Nanobody mutations against the flagellar secretion chaperone FliS

The target is FliS from Pseudomonadota: MNSIARAAAYDDMATNSIVMGSSSHGLITLLFEELDNSLKAAEFFLDNQDLANTRKSVTKASRVLAGLQGSLDFDKGGELAVNLAELYRFCIKELIKVTSIADKEVVTGVRGLISPIHRAWNDMPETYKR

The starting nanobody, numbered sequentially along its chain: QVQLVESGGGLVQAGGSLRLSCGASGTGPVPLRMGWYRQASGKQRELVASISSEGDTNYADSVKGRFTISRDNAKNTVYLQMNSLKPEDTAVYYCKAFIVRRGQFGDYWGQGTQVTVSS

The two are predicted to dock like this:
């Protein structure tokens, strides 16, 4: 019995709080919501073969991911913050592919990676929300 | 199934050197980050060094200048060159990999290899 091949370590992030650098919990929550909205918009525009609006949506999603990356506190977050930064960078690289190849599965994959992190952020105990 | 297998541990005199290796299999894509942690008897496991798939490194202050982490993405292997070893470096050394695939991610650990530095 082990935790291999699961996001279980990131459920523990919600319990131990992801340190928000100088950003408040509310500001990071808005970034996650904007990210989710931008990714949903990209999926919608891909379904409608609207490449121009697809590019705008993934560009916005990439900018929001960079903002989330910039909000990480590496001193308090340690290796967890480093891993999240790597994950956000990976997501940005994936989304750049969509600007060249109209592939909805790439966007859906990024949503799958972000969803548990967003959930863990929202489930953070009230004592850590500021 | 993901497997991480460490090798290269052993007994060495203070001031000596060892090179640890950790081969990863079953990962699919190369791990986004690999690293080494250590746990001395009676202490908590601590980060020693880590390295991203693009070569960005992070070191514990206690090993900077003495240890060098590197990786070979083609062999899916991470290395730790440990120089100027001290008795305080005695610990079980664990390989860790951060892997992202198929809309999921997680950390994976090896079983560990003993490093003993005698005075």
């Amino acid at each position: 019995m082990n935790s291999i091949a699961r996001a279980a370590a990131y459920d523990d992030m919600a319990t131990n709080s992801i340190v928000m650098g100088s950003s408040s919990h509310g500001l990071i929550t808005l970034l996650f919501e904007e990210l989710d909205n931008s990714l949903k918009a990209a999926e919608f525009f891909l379904d409608n073969q609207d490449l121009a609006n697809t590019r705008k949506s993934v560009t916005k999603a990439s900018r929001v991911l960079a903002g989330l990356q910039g909000s990480l506190d590496f001193d308090k977050g340690g290796e967890l913050a480093v891993n999240l930064a790597e994950l956000y960078r990976f997501c940005i690289k994936e989304l750049i592919k969509v600007t060249s190849i109209a592939d909805k599965e790439v966007v859906t994959g990024v949503r799958g990676l972000i969803s548990p992190i967003h959930r863990a952020w929202n489930d953070m105990p009230e004592t850590y929300k500021r | 199934q993901v497997q991480l297998v460490e090798s290269g541990g052993g007994l060495v005199q203070a001031g000596g050197s060892l090179r640890l290796s950790c081969g990863a299999s079953g990962t699919g894509p190369v791990p986004l980050r690999m690293g080494w942690y250590r746990q001395a008897s009676g202490k908590q496991r601590e980060l020693v060094a880590s390295i991203s798939s693009e070569g960005d490194t992070n070191y514990a202050d206690s090993v900077k200048g003495r240890f060098t982490i590197s990786r070979d993405n083609a062999k899916n292997t991470v290395y730790l060159q440990m120089n100027s070893l001290k008795p305080e470096d005695t610990a079980v050394y664990y390989c860790k990999a951060f892997i992202v695939r198929r809309g999921q991610f997680g950390d994976y650990w090896g079983q560990g290899t003993q490093v003993t530095v005698s005075s």

All structures and changes in binding come from computational prediction, not from experiment.

Phe98Tyr with Asp107Ser, made in the starting nanobody, gives much weaker predicted binding. In the start, which remains the reference, CDR3 residue Phe98 rests against target Tyr10, Asn83 and Leu87, while the binder's Asp107 hydrogen bonds to that same Asn83. The mutant has no reliable placement on the target. An added hydroxyl may be costly beside the target's leucine, but the shorter side chain at 107 could also be responsible.

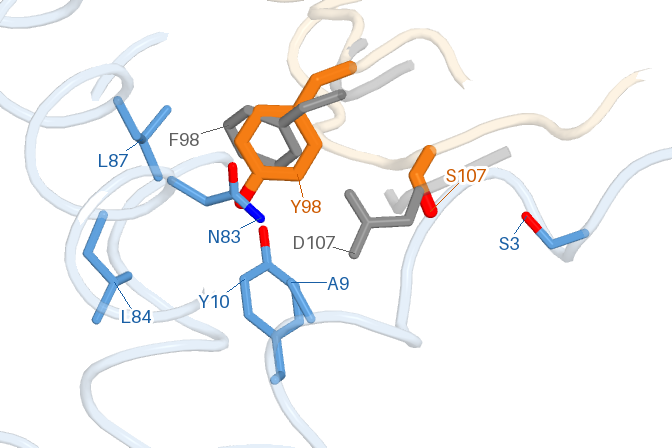
Phe98Tyr and Asp107Ser near target Tyr10, Asn83 and Leu87, with old side chains in gray, new ones in orange and target residues in blue. Throughout, dashed lines are the polar contacts of just the one model drawn; the discussion ignores those that don't recur across predictions.

Arg33Met with Gly106His lowers predicted affinity. Arg33, in CDR1, forms salt bridges with target Glu79 and Glu86 and leans on Val82. Methionine still reaches Val82 and Glu86 but has no charge to pair with the acids, while the new CDR3 histidine only grazes target Ser3. The nanobody shifts, trading its Ser50 hydrogen bond to target Glu79 for a salt bridge from Lys96 and losing the bridge from its Glu54 to target Arg89.

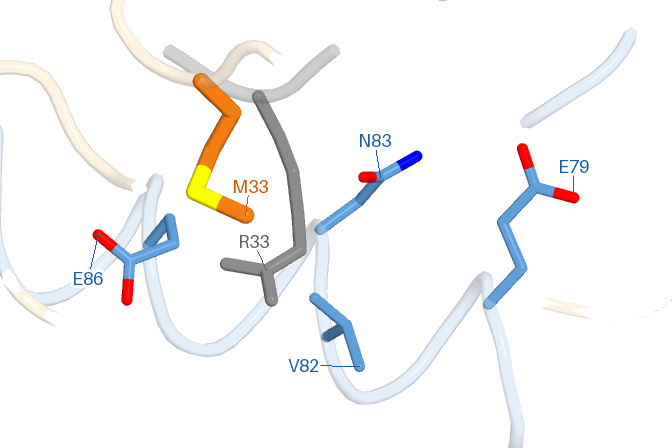
Arg33Met beside target Glu79, Val82 and Glu86.

With Arg33Tyr and Phe105Tyr, computed binding goes down sharply. Phe105, in CDR3, normally lies against a largely hydrophobic patch of target Tyr10, Leu87, Leu113, Pro116 and Ile117. The mutant cannot be placed with confidence, and either the missing charge at 33 or a hydroxyl on that patch could be the reason.

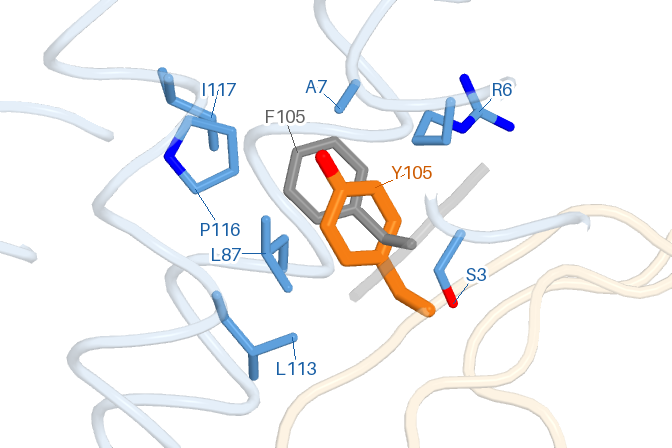
Phe105Tyr among target Leu87, Leu113, Pro116 and Ile117.

Arg33Ala with Gly103Ser is expected to hurt badly. No dependable binding arrangement emerges. Alanine lacks both the charge and the reach of arginine, whereas Gly103 in CDR3 only brushes target Gly109, Gly112 and Leu113, so position 33 is the likelier cause.

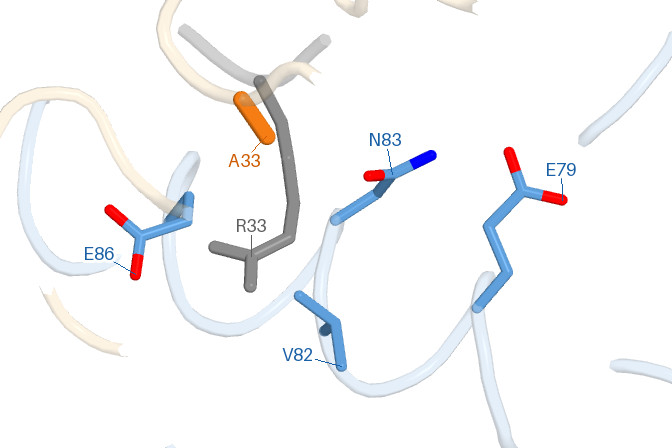
Arg33Ala facing target Glu79, Val82 and Glu86.

Asn58Ile with Gln104Arg raises predicted affinity, and this mutant becomes the reference. Position 58, in CDR2, exchanges a hydrogen bond to target Glu79 for contact with Val82, a natural partner for isoleucine. Glu79 changes partners, leaving the binder's Arg33, Leu47 and Ser50 for Lys96 and a hydrogen bond with framework Tyr37. CDR3 position 104 only skims target Leu113 before and after. The contacts point toward Ile58, though the mutations are not tested separately.

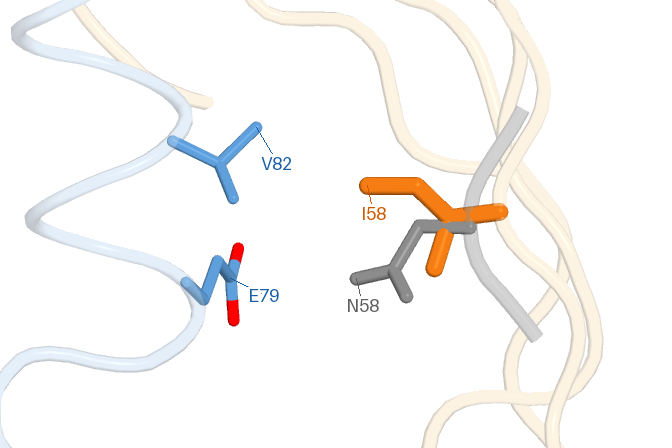
Asn58Ile next to target Glu79 and Val82.

For Arg104His with Phe105Ile, predicted binding is greatly reduced. Arg104 has little contact to lose, but Phe105 covers target Tyr10, Leu87, Leu113 and Ile117 in the reference. The mutant's position is uncertain, so one can only infer that a smaller, branched side chain replaces the flat ring poorly.

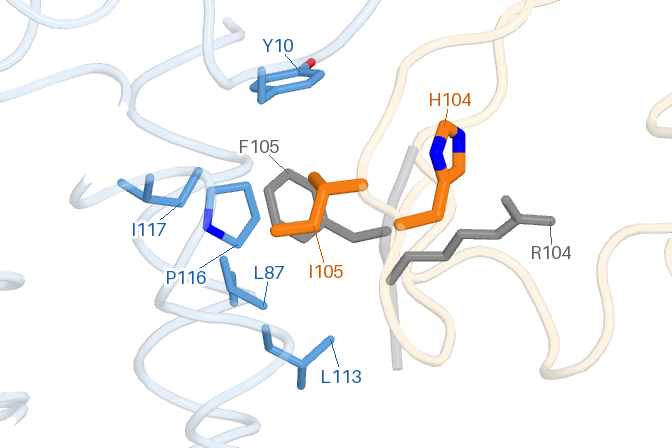
Phe105Ile and Arg104His near target Tyr10, Leu87, Leu113 and Ile117.

Gly103Ser with Tyr108Glu is expected to help, and both mutations enter the reference. Serine settles against target Gly112, where the lack of a side chain leaves room for a small neighbor. Position 108, at the end of CDR3, moves from target Ala5 to Ile4. Because Ser103 is tolerated here, Arg33Ala looks more responsible for the earlier drop, although the background differs.

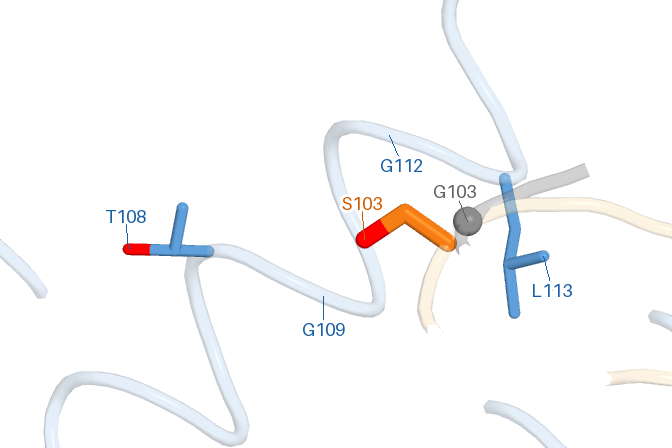
Gly103Ser beside target Gly109, Gly112 and Leu113.

Predicted affinity is far lower with Leu32Phe and Arg33Leu. In the reference, CDR1 residue Leu32 sits against target Glu86 and Phe90, and the binder's Arg33 keeps its salt bridge to Glu86. The mutant finds no convincing fit, plausibly because it adds bulk and removes the countercharge at the same spot.

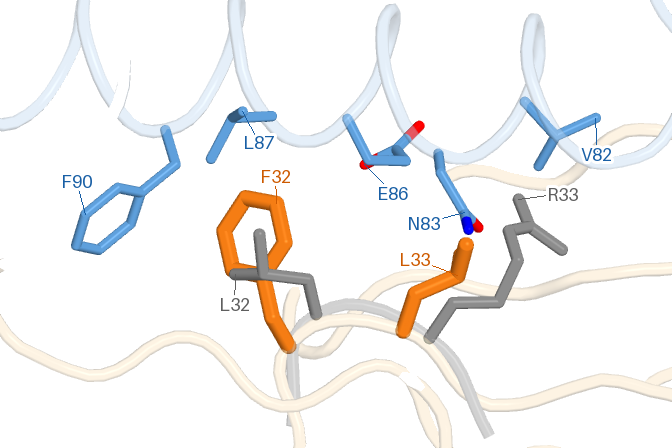
Leu32Phe and Arg33Leu near target Val82, Glu86 and Phe90.

Thr57Ile, Arg101Val, Asp107Asn and Glu108Tyr together give stronger predicted binding and form the new reference. Asp107 had come to lie near target Glu79, and neutral asparagine probably relieves that repulsion while only lightly touching target Ala5 and Asn83. The restored Tyr108 grazes target Asn2. Elsewhere, the binder's Val30 gains contact with target Phe90, and its Ser103 with target Gly109. Positions 57 and 101 make no lasting contact in either form, so any part they play is unexplained.

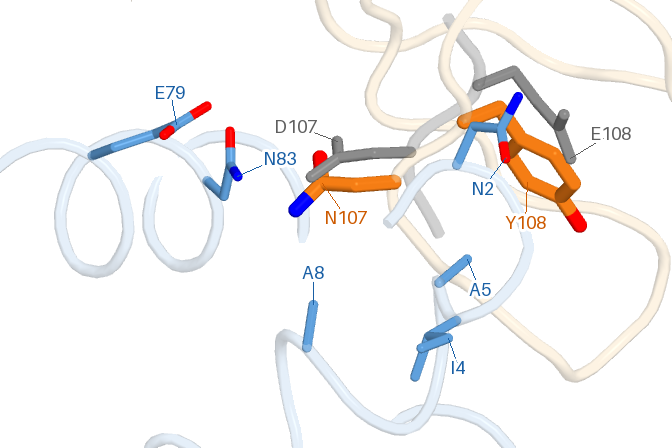
Asp107Asn and Glu108Tyr near target Asn2, Ile4, Ala5, Glu79 and Asn83.

Combining Arg33Tyr, Glu54Tyr, Arg102Ile and Asn107Pro sends computed binding steeply down. The mutant has no trustworthy placement. It removes the charges that pair Arg33 with target Glu86 and CDR2 residue Glu54 with target Lys93. The CDR3 mutations affect only glancing contacts, though proline could also distort the loop.

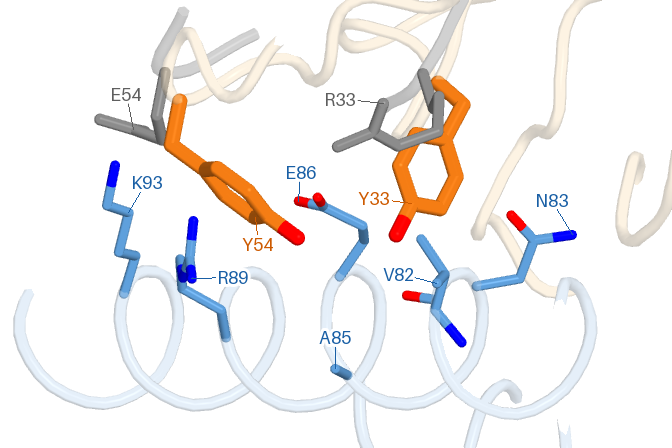
Glu54Tyr and Arg33Tyr, overlaid on the reference pose, near target Glu86, Arg89 and Lys93.

Leu32Ile, Ser52Thr, Ser103Met and Gly106Phe are together expected to hurt considerably. In the reference, Leu32 meets target Glu86, Leu87 and Phe90, and Ser103 lies against target Gly109. The binder's Ser52 and Gly106 just brush target Glu86 and Ala5, respectively. Large side chains at 103 and 106 may crowd the interface, but without a reliable structure the cause stays open.

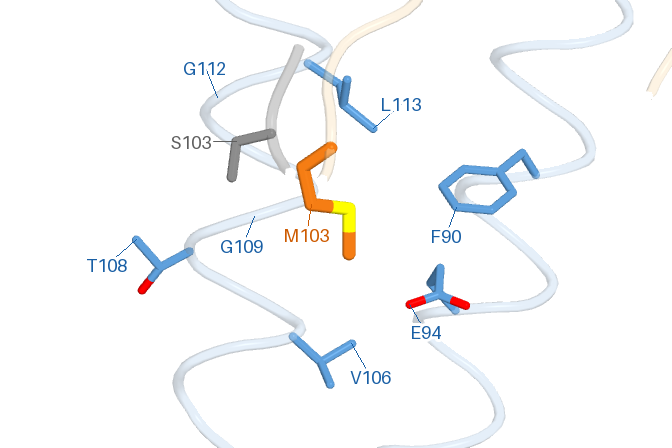
Ser103Met near target Gly109, Gly112 and Leu113.

Phe105Ser with Gly106Tyr leaves predicted binding much weaker. Where phenylalanine covered target Leu87, Leu113, Pro116 and Ile117, serine makes only faint contact with Tyr10 and Leu113. The new tyrosine hardly reaches target Ala7 and Ala9, and the nanobody shifts. Uncovering the hydrophobic patch is the likely cost.

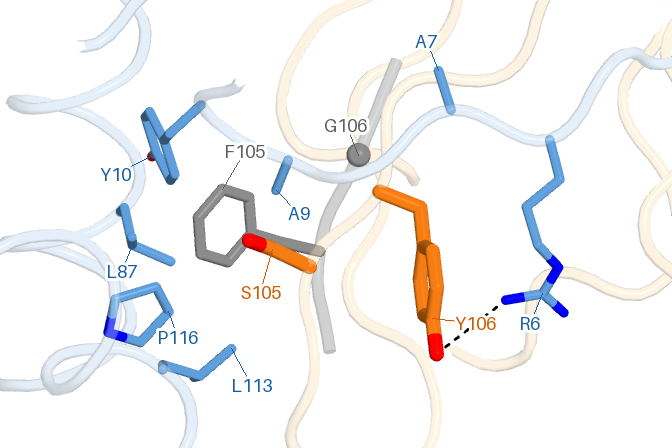
Phe105Ser and Gly106Tyr near target Ala7, Ala9, Tyr10 and Leu113.

Predicted affinity falls a long way with Val30Gly and Phe105Met. Methionine keeps target Leu87, Leu113 and Ile117 but misses Pro116. In CDR1, glycine gives up the contact with target Phe90, and Leu32 comes off target Leu87. The hydrophobic contact thins in both loops, so neither mutation can take the blame alone.

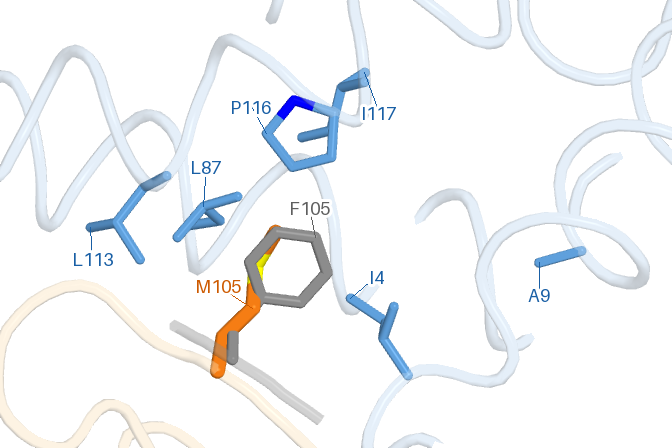
Phe105Met among target Leu87, Leu113, Pro116 and Ile117.

Leu32Ala with Phe98Leu strongly reduces predicted binding. Alanine loses target Leu87 and Phe90 and scarcely meets Glu86, while the new leucine keeps target Asn83 but trades Leu87 for Glu86. The nanobody moves, bringing its Val100 onto target Leu87 and its Arg102 into a salt bridge with target Glu94. These gains apparently cannot make up for the smaller side chains.

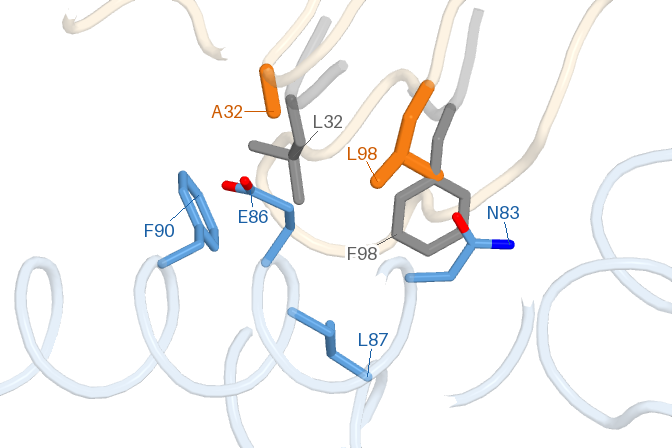
Phe98Leu and Leu32Ala around target Asn83, Glu86, Leu87 and Phe90.

With Arg33Tyr, Asp56Lys, Phe98Leu and Tyr108Phe, predicted affinity is much lower. Asp56, in CDR2, lies close to target Glu86, so lysine might turn repulsion into attraction, and Tyr108 has little contact at stake. However, the mutant also gives up the Arg33 salt bridge and the Phe98 ring, and it cannot be positioned reliably. Any benefit of Lys56 is therefore hidden.

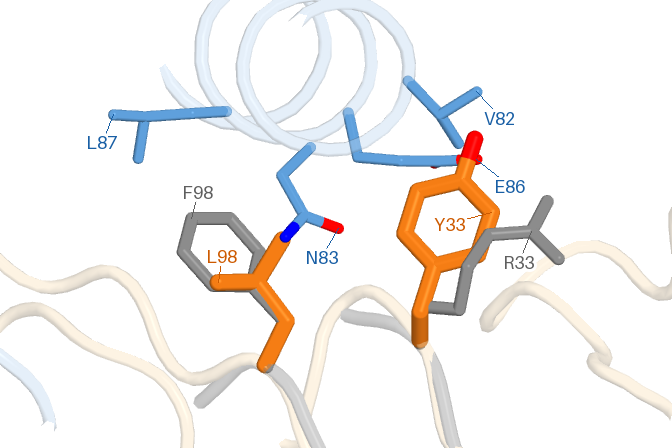
Arg33Tyr and Phe98Leu, overlaid on the reference pose, near target Val82, Asn83, Glu86 and Leu87.

Leu32Ile, Phe98Trp, Arg104Val and Tyr108Phe bring a large drop in computed binding. Tryptophan gains a hydrogen bond to the backbone of target Asn83, valine removes a positive charge near target Arg6, and Phe108 rests on target Asn2. Yet both Ile32 and Trp98 lose target Leu87, and the binder's Val30 leaves target Phe90. Hydrophobic fit seems to matter more than those gains.

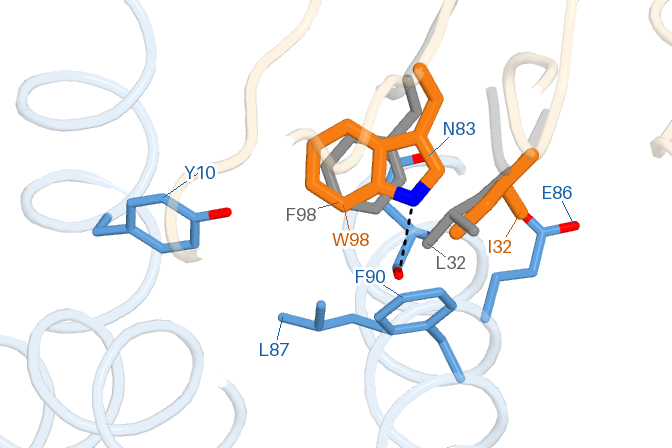
Leu32Ile and Phe98Trp around target Asn83, Glu86, Leu87 and Phe90.

Val100Ala with Phe105Leu is expected to hurt severely. Val100, in CDR3, spans target Phe90 and Leu113, but alanine reaches only Leu113. Leucine at 105 picks up target Tyr10 and loses Pro116. The binder's Val30 and Ser103 also leave their partners, which suggests a looser fit overall.

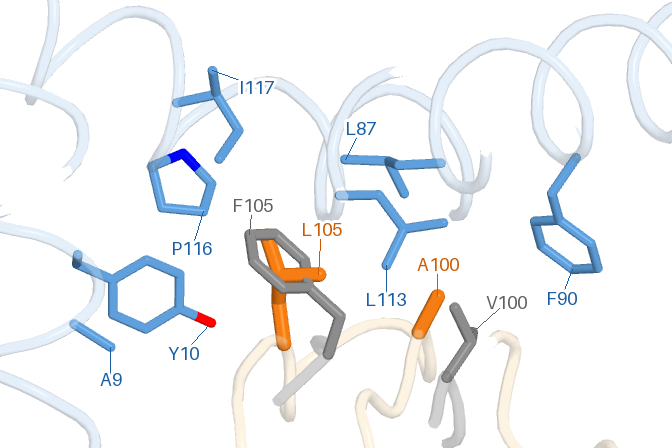
Phe105Leu and Val100Ala near target Tyr10, Phe90, Leu113 and Pro116.

For Arg33Phe with Phe98Gln, predicted binding is far weaker. No credible complex is obtained. The mutant offers an uncharged ring where arginine paired with target Glu86 and a polar amide where phenylalanine met target Leu87, and both are likely mismatches.

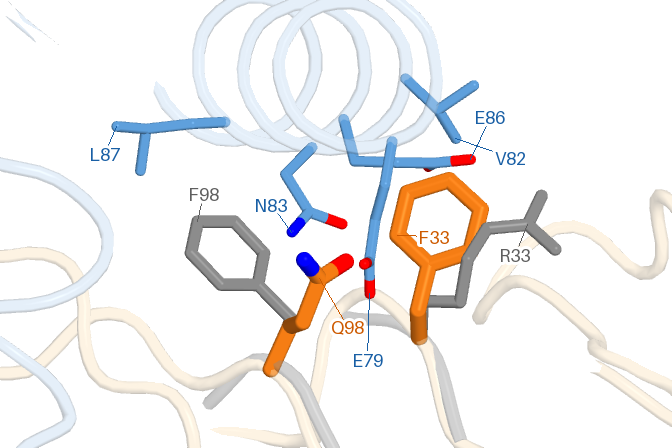
Arg33Phe and Phe98Gln, overlaid on the reference pose, near target Val82, Asn83, Glu86 and Leu87.

The best design carries Thr57Ile, Asn58Ile, Arg101Val, Gly103Ser, Gln104Arg and Asp107Asn. Its predicted binding is much stronger than that of the start, and its interface is modelled with confidence: QVQLVESGGGLVQAGGSLRLSCGASGTGPVPLRMGWYRQASGKQRELVASISSEGDIIYADSVKGRFTISRDNAKNTVYLQMNSLKPEDTAVYYCKAFIVVRSRFGNYWGQGTQVTVSS

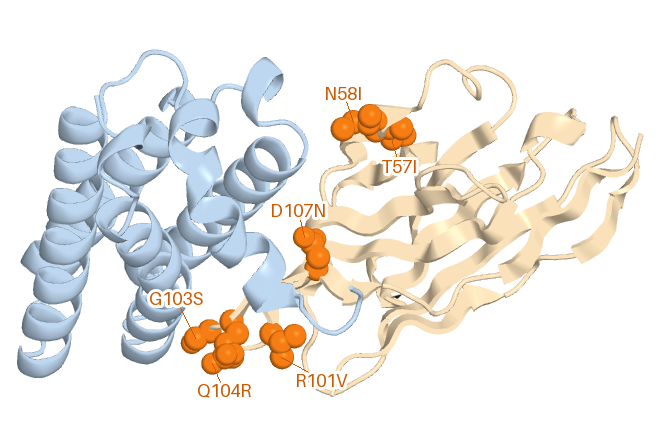
The whole final complex, with the target in pale blue, the nanobody in pale orange and side chains that differ from the start as orange spheres.

The predictions favor a binder that covers the target's helical surface at Leu87, Phe90, Leu113, Pro116 and Ile117 with well-fitted hydrophobic side chains: valine at 30 and 100, leucine at 32, and phenylalanine at 98 and 105. Around that core they favor complementary polar partners, with binder Arg33 on target Glu86, binder Glu54 on target Lys93, and binder Tyr37 and Lys96 on target Glu79. A small serine at 103, a neutral residue at 107 and isoleucine at 58 each accompany a predicted improvement.

They disfavor removing the charge at 33, shrinking the hydrophobic residues, or replacing Leu32, Phe98 or Phe105 even with close relatives. Every mutant carries several mutations, so these preferences rest on patterns rather than isolated effects. Like charges remain between binder Asp56 and target Glu86 and between binder Arg104 and target Arg6, and whether relieving either alone would improve predicted binding is untested.